Swapping residues in a nanobody against FeoA

The nanobody covers a patch of beta strands and neighboring loops on FeoA, a ferrous iron uptake protein from Eubacteriales. This surface offers isoleucine side chains and exposed backbone, with charged and polar residues among them.

The target sequence is: MRSPLSMVNRGRQVIIHQVEGCRKTKRHLEEMGFLPGTIVAVCQTSGGPMVVEVRGSKVMLGKSLAENIKVIHCCEREVGR

The starting nanobody is: QVQLQESGGGLVQAGGSLRLSCAASGTILSSYYVGWYRQAPGKQREWVAGILSNGKTVYADFVKGRFTISRDNAKNTVFLQMNSLKPEDTAVYYCNRQSPSSSEGDAPWGKGTQVTVSS

Backbone model:
């Protein structure tokens, strides 16, 4: 059910489950609003970096940071499909 | 303008059940992702469960089927049914209406409702 945020398609919303990585990376992501239970919308993907909306801000994430954010797929069909 | 009010907490013995309510004014909860969180003294606020606008539900791993989040759209209220309660579930419980959008943002936190589970 869980996947990295880096694999989520444009136009989808997901729920943050867990933030991984070294302590510095985890703190950085958490300060940007990536905390468990937070809804995130994927705005753009570019094959590497992606633009997401979280906590009312647009944030650009490099691939390595986005790979450290595990998200919950709903256990049911996707919203709005 | 948006206000959330949690209720339904109390003192219960281990193994017991409680049903928490999150009533809203100034917003329509069924249009948003709504989450339940909890905070024990001296600890950081911890995510418990969420319900998406389409009615789909998600849970933190520690819930393990013990809690069920639901929504009554006519009452503009989200619920958390908590079964098989453990002393570790003792905390103040909060609901939170979220939006990722920069134009709207999250609703303010309410005062929460205390849940105390005795052994």
């Amino acid at each position: 059910m869980r996947s990295p945020l880096s694999m989520v398609n444009r136009g989808r919303q997901v729920i943050i489950h867990q933030v991984e990585g070294c302590r510095k990376t985890k703190r950085h992501l958490e300060e940007m609003g990536f905390l468990p239970g937070t809804i995130v919308a994927v705005c753009q993907t570019s094959g590497g970096p992606m633009v997401v909306e979280v906590r009312g801000s647009k944030v650009m994430l490099g691939k390595s940071l986005a790979e450290n954010i595990k998200v919950i797929h709903c256990c049911e069909r996707e919203v709005g499909r | 303008q948006v206000q959330l009010q949690e209720s339904g907490g109390g003192l219960v013995q281990a193994g017991g059940s409680l049903r928490l309510s999150c009533a809203a004014s100034g917003t329509i909860l069924s249009s948003y992702y709504v989450g339940w969180y909890r905070q024990a003294p001296g600890k950081q606020r911890e995510w418990v469960a969420g319900i998406l606008s389409n009615g789909k539900t998600v849970y933190a791993d520690f819930v393990k089927g013990r809690f069920t989040i639901s929504r009554d759209n006519a009452k503009n209220t989200v619920f958390l049914q908590m079964n098989s309660l453990k002393p570790e579930d003792t905390a103040v419980y909060y609901c939170n209406r979220q939006s990722p959008s920069s134009s709207e943002g999250d609703a303010p936190w309410g005062k929460g409702t205390q849940v105390t589970v005795s052994s």

Numbering runs sequentially along each chain, with no antibody scheme applied. All structures here are computed, and each effect on binding is a judgment of the modelled interface, not a measurement.

At the start, binder Tyr33, Trp47 and Val58 gather around target Ile15, while CDR3 lies along target Ile39, Ala41 and the loop carrying Arg55 and Gly56. Each step makes its swaps in the current lead, meaning the best nanobody so far.

Step 1 swaps leucine 52 to isoleucine in CDR2, where the leucine rests against target Cys74. Predicted affinity rises, and this becomes the current lead. Ile52 reaches target Ile15 as well as Cys74, so branching nearer the backbone may suit this hydrophobic spot. Binder Trp47 and Tyr59 also pick up target His17, while binder Lys56 stops packing against Cys74.

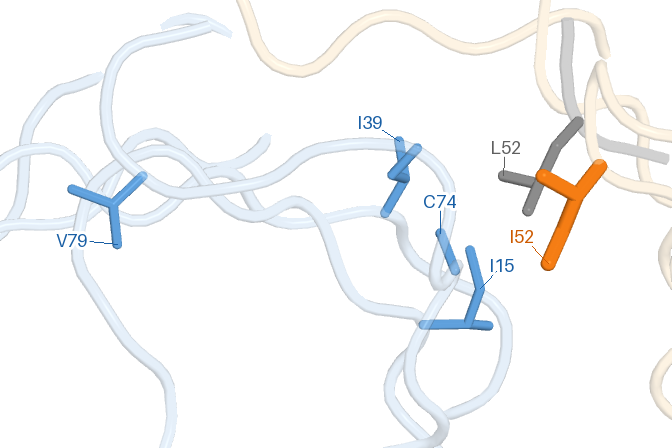
Leucine 52 to isoleucine, with the old side chain gray, the new one orange, and target Ile15, Ile39 and Cys74 blue. Here and below, any dashes link polar atoms that lie close in one sampled model; the text follows the consensus of the predictions, so the two can differ.

Step 2 changes proline 100 to alanine in CDR3. The proline sits against target Ile39, Val40, Ala41 and Glu53, with a backbone hydrogen bond to Gly56. The variant scores below the lead. Ala100 keeps the three hydrophobic neighbors but loses Glu53 and the hydrogen bond, suggesting that the ring both fills space and sets the backbone's shape.

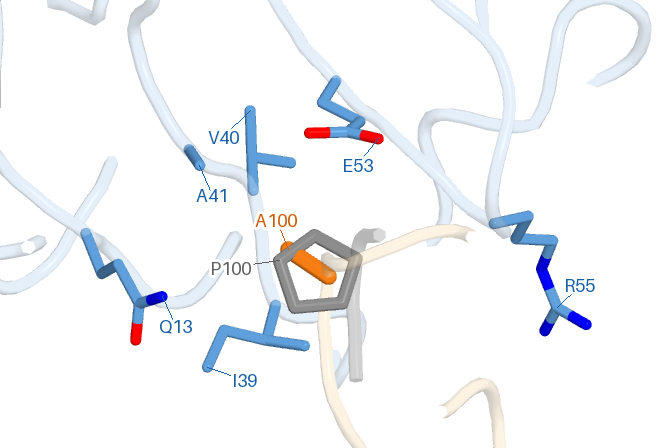
Proline 100 to alanine, with target Ile39, Val40, Ala41 and Glu53.

Step 3 pairs serine 102 to arginine with aspartate 106 to arginine. The serine lies against target Gly56, and the aspartate forms a salt bridge with target Arg55. The pair is predicted to destabilize the complex and is dropped. Arg102 only grazes the target, and Arg106 finds no lasting partner. Added positive charge near Arg55 is a plausible cause, though the swaps cannot be separated.

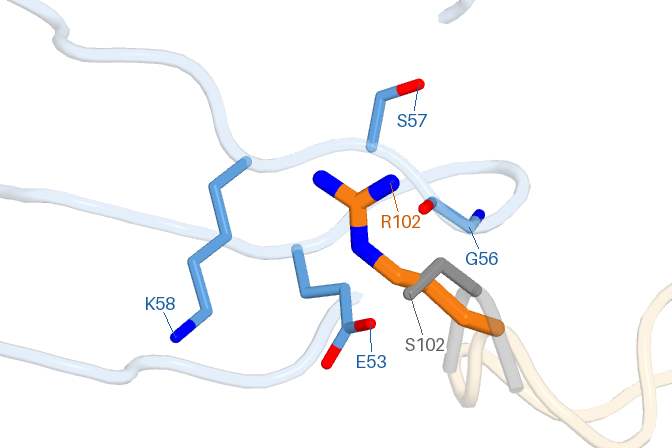
Serine 102 to arginine, with target Glu53, Gly56 and Lys58.

Step 4 takes proline 100 to glutamine, replacing the ring that covers target Ile39 through Ala41. Predicted affinity falls, so proline stays. Gln100 touches target Gln13 and Ile39 but gives up Val40, Ala41, Glu53 and the bond to Gly56. A flexible polar side chain seems a poor match for this largely nonpolar seat.

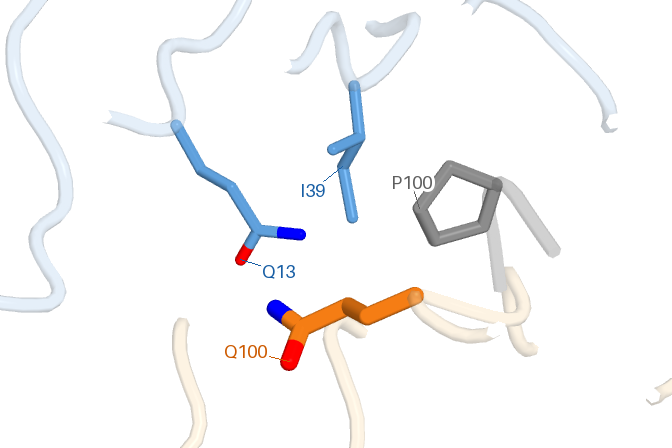
Proline 100 to glutamine near target Gln13 and Ile39, with the old binder overlaid on the new pose.

Step 5 makes two CDR2 swaps, asparagine 54 to serine and tyrosine 59 to aspartate. The asparagine hydrogen bonds to the backbone of target Cys74, and the tyrosine's backbone bonds to target His17. This design scores below the lead. Asp59 preserves its backbone bond, but Ser54 is probably too short to hold Cys74. Hydrogen bonds from binder Lys56 to target His73 and from binder Asp61 to target His17 also disappear, and either swap could be responsible.

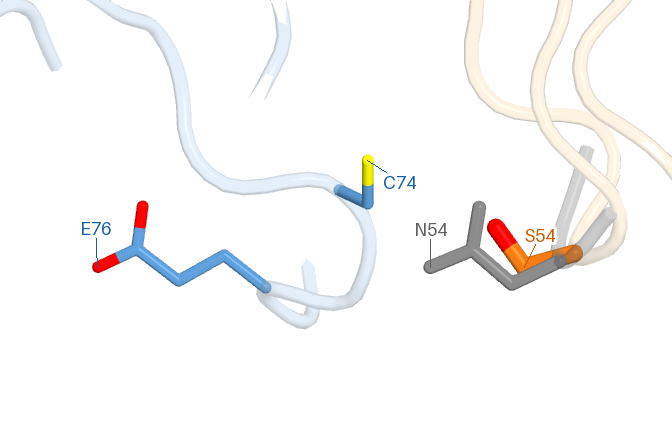
Asparagine 54 to serine, with target Cys74 and Glu76.

Step 6 combines tyrosine 59 to arginine with serine 101 to glycine. The tyrosine has its backbone bond to target His17, while the serine only brushes target Glu53 and Gly56. Predicted affinity falls sharply. Arg59 loses the bond, and although the Gly101 backbone gains one to Glu53, binder Pro100 lets go of target Val40 and Gly56. Glycine may loosen the loop, but this step alone cannot assign blame.

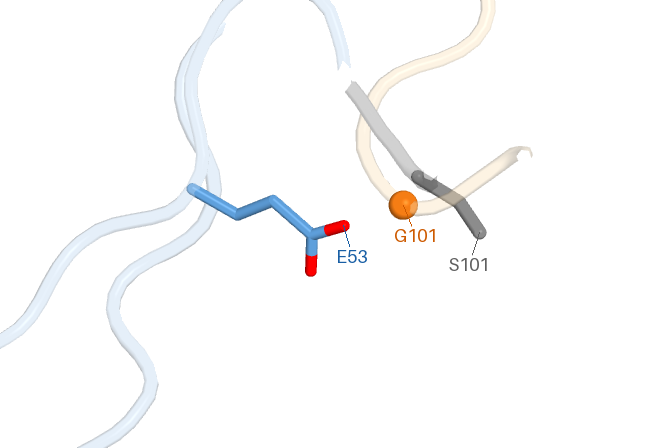
Serine 101 to glycine, with target Glu53.

Step 7 swaps isoleucine 52 to valine and serine 101 to phenylalanine. The isoleucine contacts target Ile15 and Cys74, and the serine skims target Glu53 and Gly56. The pair is predicted to stabilize the complex, and both enter the current lead. Phe101 lies against target Ala41 and Glu53, plausibly covering surface that serine left open. Val52 keeps Cys74, and binder Lys56 settles back against that cysteine, so either swap may contribute.

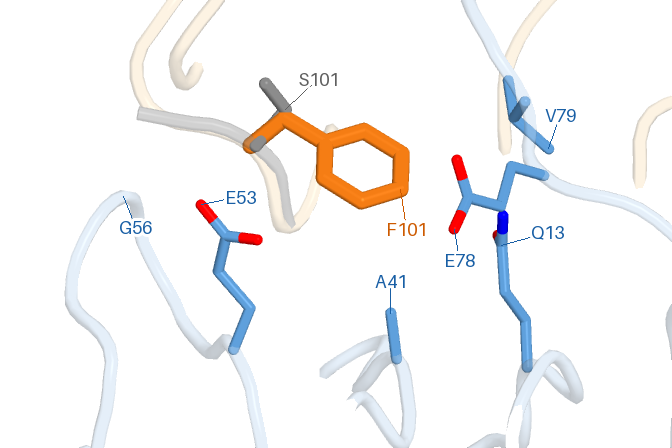
Serine 101 to phenylalanine, with target Gln13, Ala41, Glu53 and Gly56.

Step 8 changes tyrosine 33 to alanine and serine 99 to alanine. The CDR1 tyrosine spans target Ile15, Gly37 and Ile39 and hydrogen bonds to the Gly37 backbone, whereas the serine hardly meets the target. The result scores far below the lead. Ala33 retains only Ile39, and binder Tyr37 loses its own bond to target Gly37. Removing the aromatic ring and its hydroxyl is the likelier cause, though it is not tested alone.

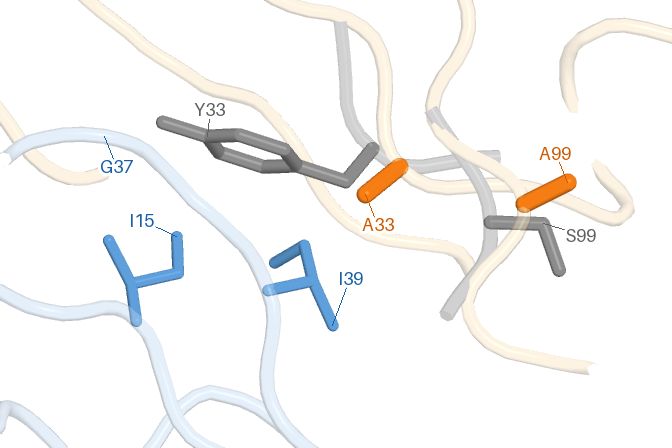
Tyrosine 33 to alanine and serine 99 to alanine, with target Ile15, Gly37 and Ile39.

Step 9 tries proline 100 to serine with phenylalanine 101 to valine. Together the old residues cover target Ile39, Val40, Ala41 and Glu53. Predicted affinity falls. Ser100 keeps Ile39 and hydrogen bonds to target Gln13, while Val101 makes only glancing contact. The new polar bond apparently cannot repay the lost packing.

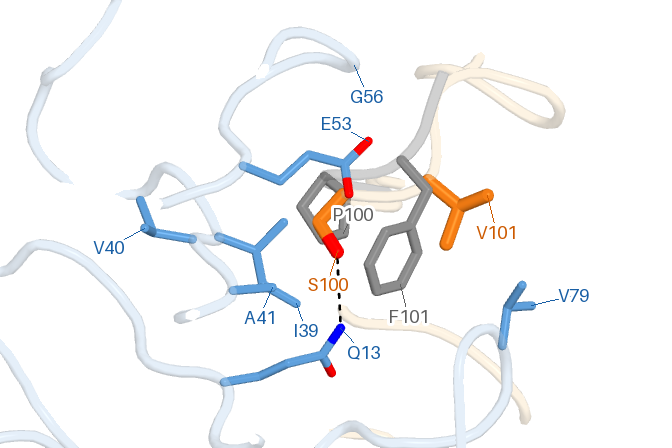
Proline 100 to serine and phenylalanine 101 to valine, with target Gln13, Ile39, Ala41 and Glu53.

Step 10 swaps proline 100 to leucine and phenylalanine 101 to tryptophan, over the same patch around target Ala41. The lead again scores above the variant. Leu100 keeps the hydrophobic contacts but lacks the backbone bond to target Gly56, and Trp101 leaves Ala41 and Glu53 for target Val79 and Arg81. Shape seems to matter here beyond hydrophobic bulk.

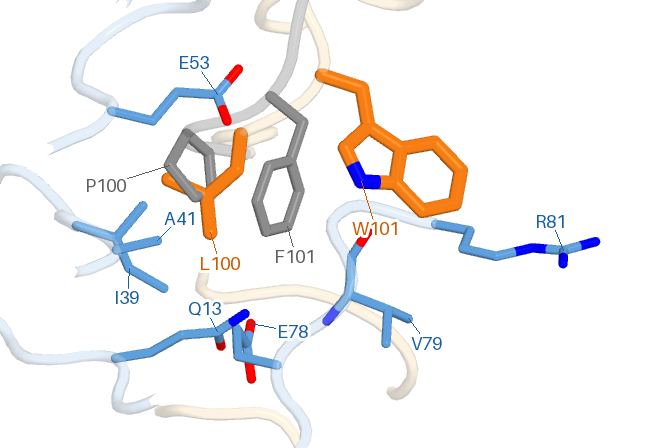
Proline 100 to leucine and phenylalanine 101 to tryptophan, with target Ile39, Ala41, Val79 and Arg81.

Step 11 introduces serine 53 to tyrosine in CDR2 and glycine 105 to alanine in CDR3. Neither old residue has a consistent partner on the target. Predicted affinity rises, and both swaps join the current lead. Tyr53 leans on target Gln13 and hydrogen bonds to it, a natural role for a long aromatic side chain with a polar tip. Binder Pro100 also gains a backbone bond to target Arg55. Ala105 stays off the target but might help by stiffening the loop, so the credit cannot be divided.

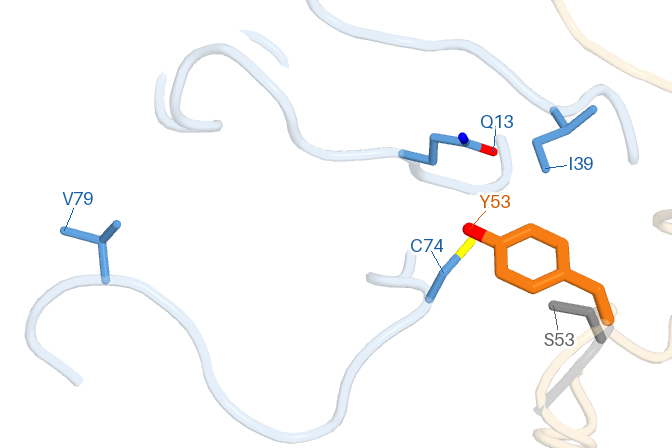
Serine 53 to tyrosine, with target Gln13, Ile39 and Cys74.

Step 12 swaps valine 52 to isoleucine and phenylalanine 101 to serine. In this lead the valine touches both target Ile15 and Cys74, and the phenylalanine covers target Ala41 and Glu53. The pair is predicted to destabilize the complex severely. Ile52 holds only Cys74, Ser101 scarcely reaches the surface, and binder Pro100 loses its bond to target Arg55. Weaker packing in two loops at once may account for the size of the drop.

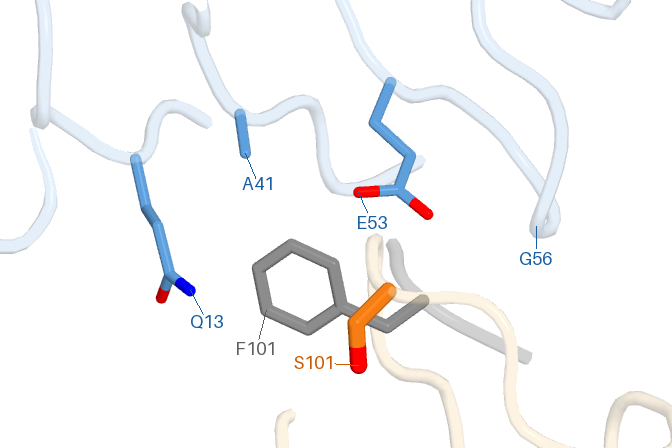
Phenylalanine 101 to serine, with target Gln13, Ala41, Glu53 and Gly56.

Step 13 couples phenylalanine 101 to serine with serine 102 to glycine. The ring rests on target Ala41 and Glu53, while Ser102 now just skirts target Arg55 and Gly56. Predicted affinity falls steeply. Both new residues make only faint contact, binder Pro100 comes away from target Val40 and Ala41, and binder Tyr33 leaves target Ile39. A more flexible loop without its aromatic anchor probably seats poorly.

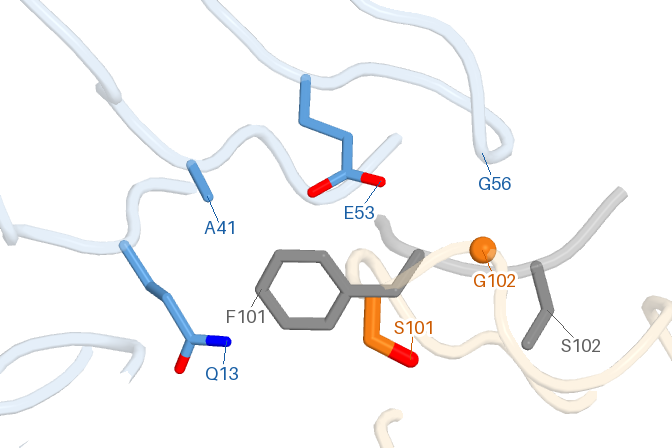
Phenylalanine 101 to serine and serine 102 to glycine, with target Ala41, Glu53 and Gly56.

Step 14 joins phenylalanine 101 to serine with aspartate 106 to isoleucine. The phenylalanine has the same target partners, Ala41 and Glu53, but the aspartate no longer makes a stable contact. The design scores below the lead. Neither new residue does more than brush the target. Binder Ser102 gains hydrogen bonds to target Glu53, which may partly offset the missing ring.

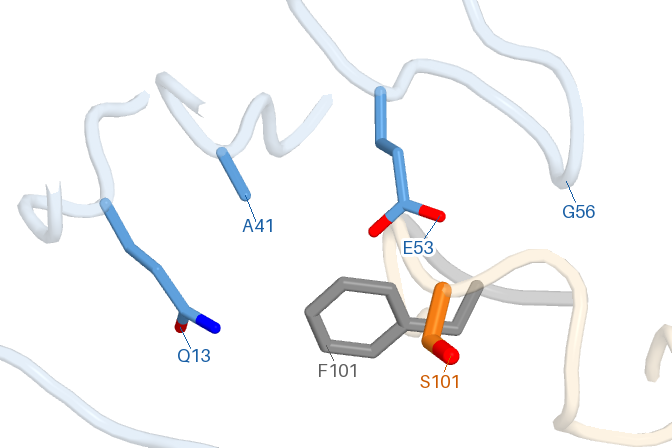
Phenylalanine 101 to serine, near target Ala41, Glu53 and Gly56.

Step 15 makes the single swap valine 52 to isoleucine, where valine contacts target Ile15 and Cys74. Predicted affinity falls, so valine is preferred in this background. Ile52 loses Ile15, and binder Lys56 no longer rests against Cys74, although binder Tyr53 gains target Cys75. The extra carbon may crowd this corner.

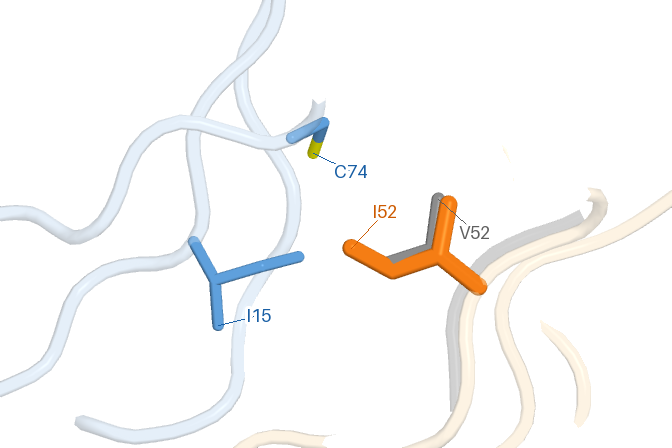
Valine 52 to isoleucine, with target Ile15 and Cys74.

Step 16 combines valine 52 to isoleucine with aspartate 106 to isoleucine, changing one residue that bridges target Ile15 and Cys74 and one with no fixed partner. This is predicted to destabilize the complex. Ile52 keeps both contacts here and Ile106 makes none that lasts, so losing Ile15 cannot be the general explanation. Binder Lys56 again loses its packing on Cys74, which fits crowding, although isoleucine scores above leucine in step 1 despite that same loss.

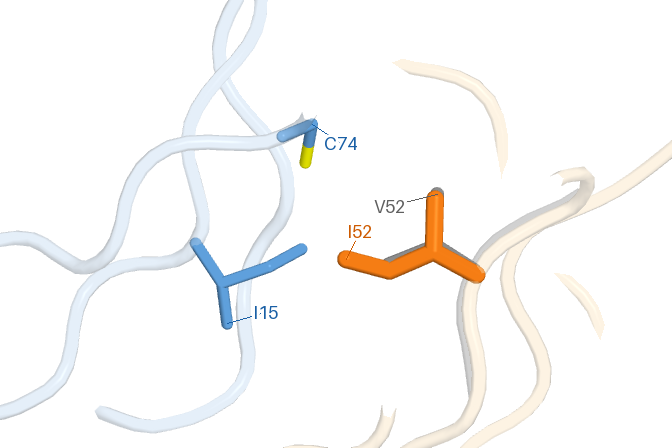
Valine 52 to isoleucine, beside target Ile15 and Cys74.

Step 17 swaps tyrosine 59 to arginine by itself, at the residue whose backbone bonds to target His17. Predicted affinity is essentially unchanged, and the lead is kept. Arg59 retains only a passing contact with His17, so that bond looks dispensable. This points toward Gly101, or the combination, as the trouble in step 6, although the lead has changed since then.

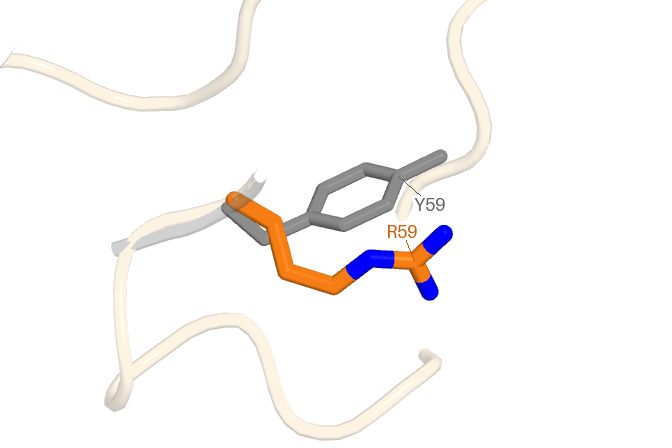
Tyrosine 59 to arginine, with no target residue close enough to be drawn.

The best design overall is the lead from step 11, which scores far above the start and has a confidently predicted interface. Its net swaps are leucine 52 to valine, serine 53 to tyrosine, serine 101 to phenylalanine and glycine 105 to alanine.

Its sequence is: QVQLQESGGGLVQAGGSLRLSCAASGTILSSYYVGWYRQAPGKQREWVAGIVYNGKTVYADFVKGRFTISRDNAKNTVFLQMNSLKPEDTAVYYCNRQSPFSSEADAPWGKGTQVTVSS

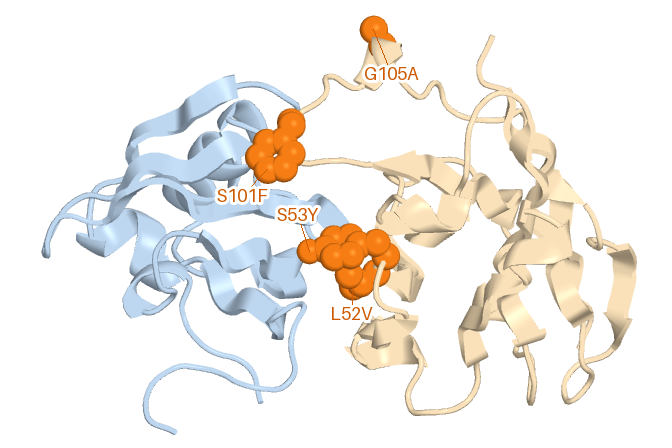
The whole final complex, with the target pale blue, the binder pale orange and side chains that differ from the start as orange spheres.

The predictions favor a binder that covers target Ile15 and Ile39 while hydrogen bonding to the backbone around target Gly37. Binder Tyr33 does both, supported by binder Tyr37, Trp47, Val58 and Gln98. In CDR3 they favor proline at 100, which scores above every replacement tried, and phenylalanine at 101 over target Ala41 and Glu53, though that position only ever changes alongside another. In CDR2 they favor a compact, branched valine at 52, with less direct support for a tyrosine at 53 reaching target Gln13 and an asparagine at 54 bonding to target Cys74. Complementary charges complete the modelled interface, with binder Lys56, Asp61 and Glu104 pairing with target Glu76, Arg2 and Arg55, respectively.

Binder position 59 appears tolerant. The designs with lower predicted affinity suggest avoiding small residues at 33 or 101, glycine at 101 or 102, extra bulk across 100 and 101, and added arginines near the target's Arg55 loop.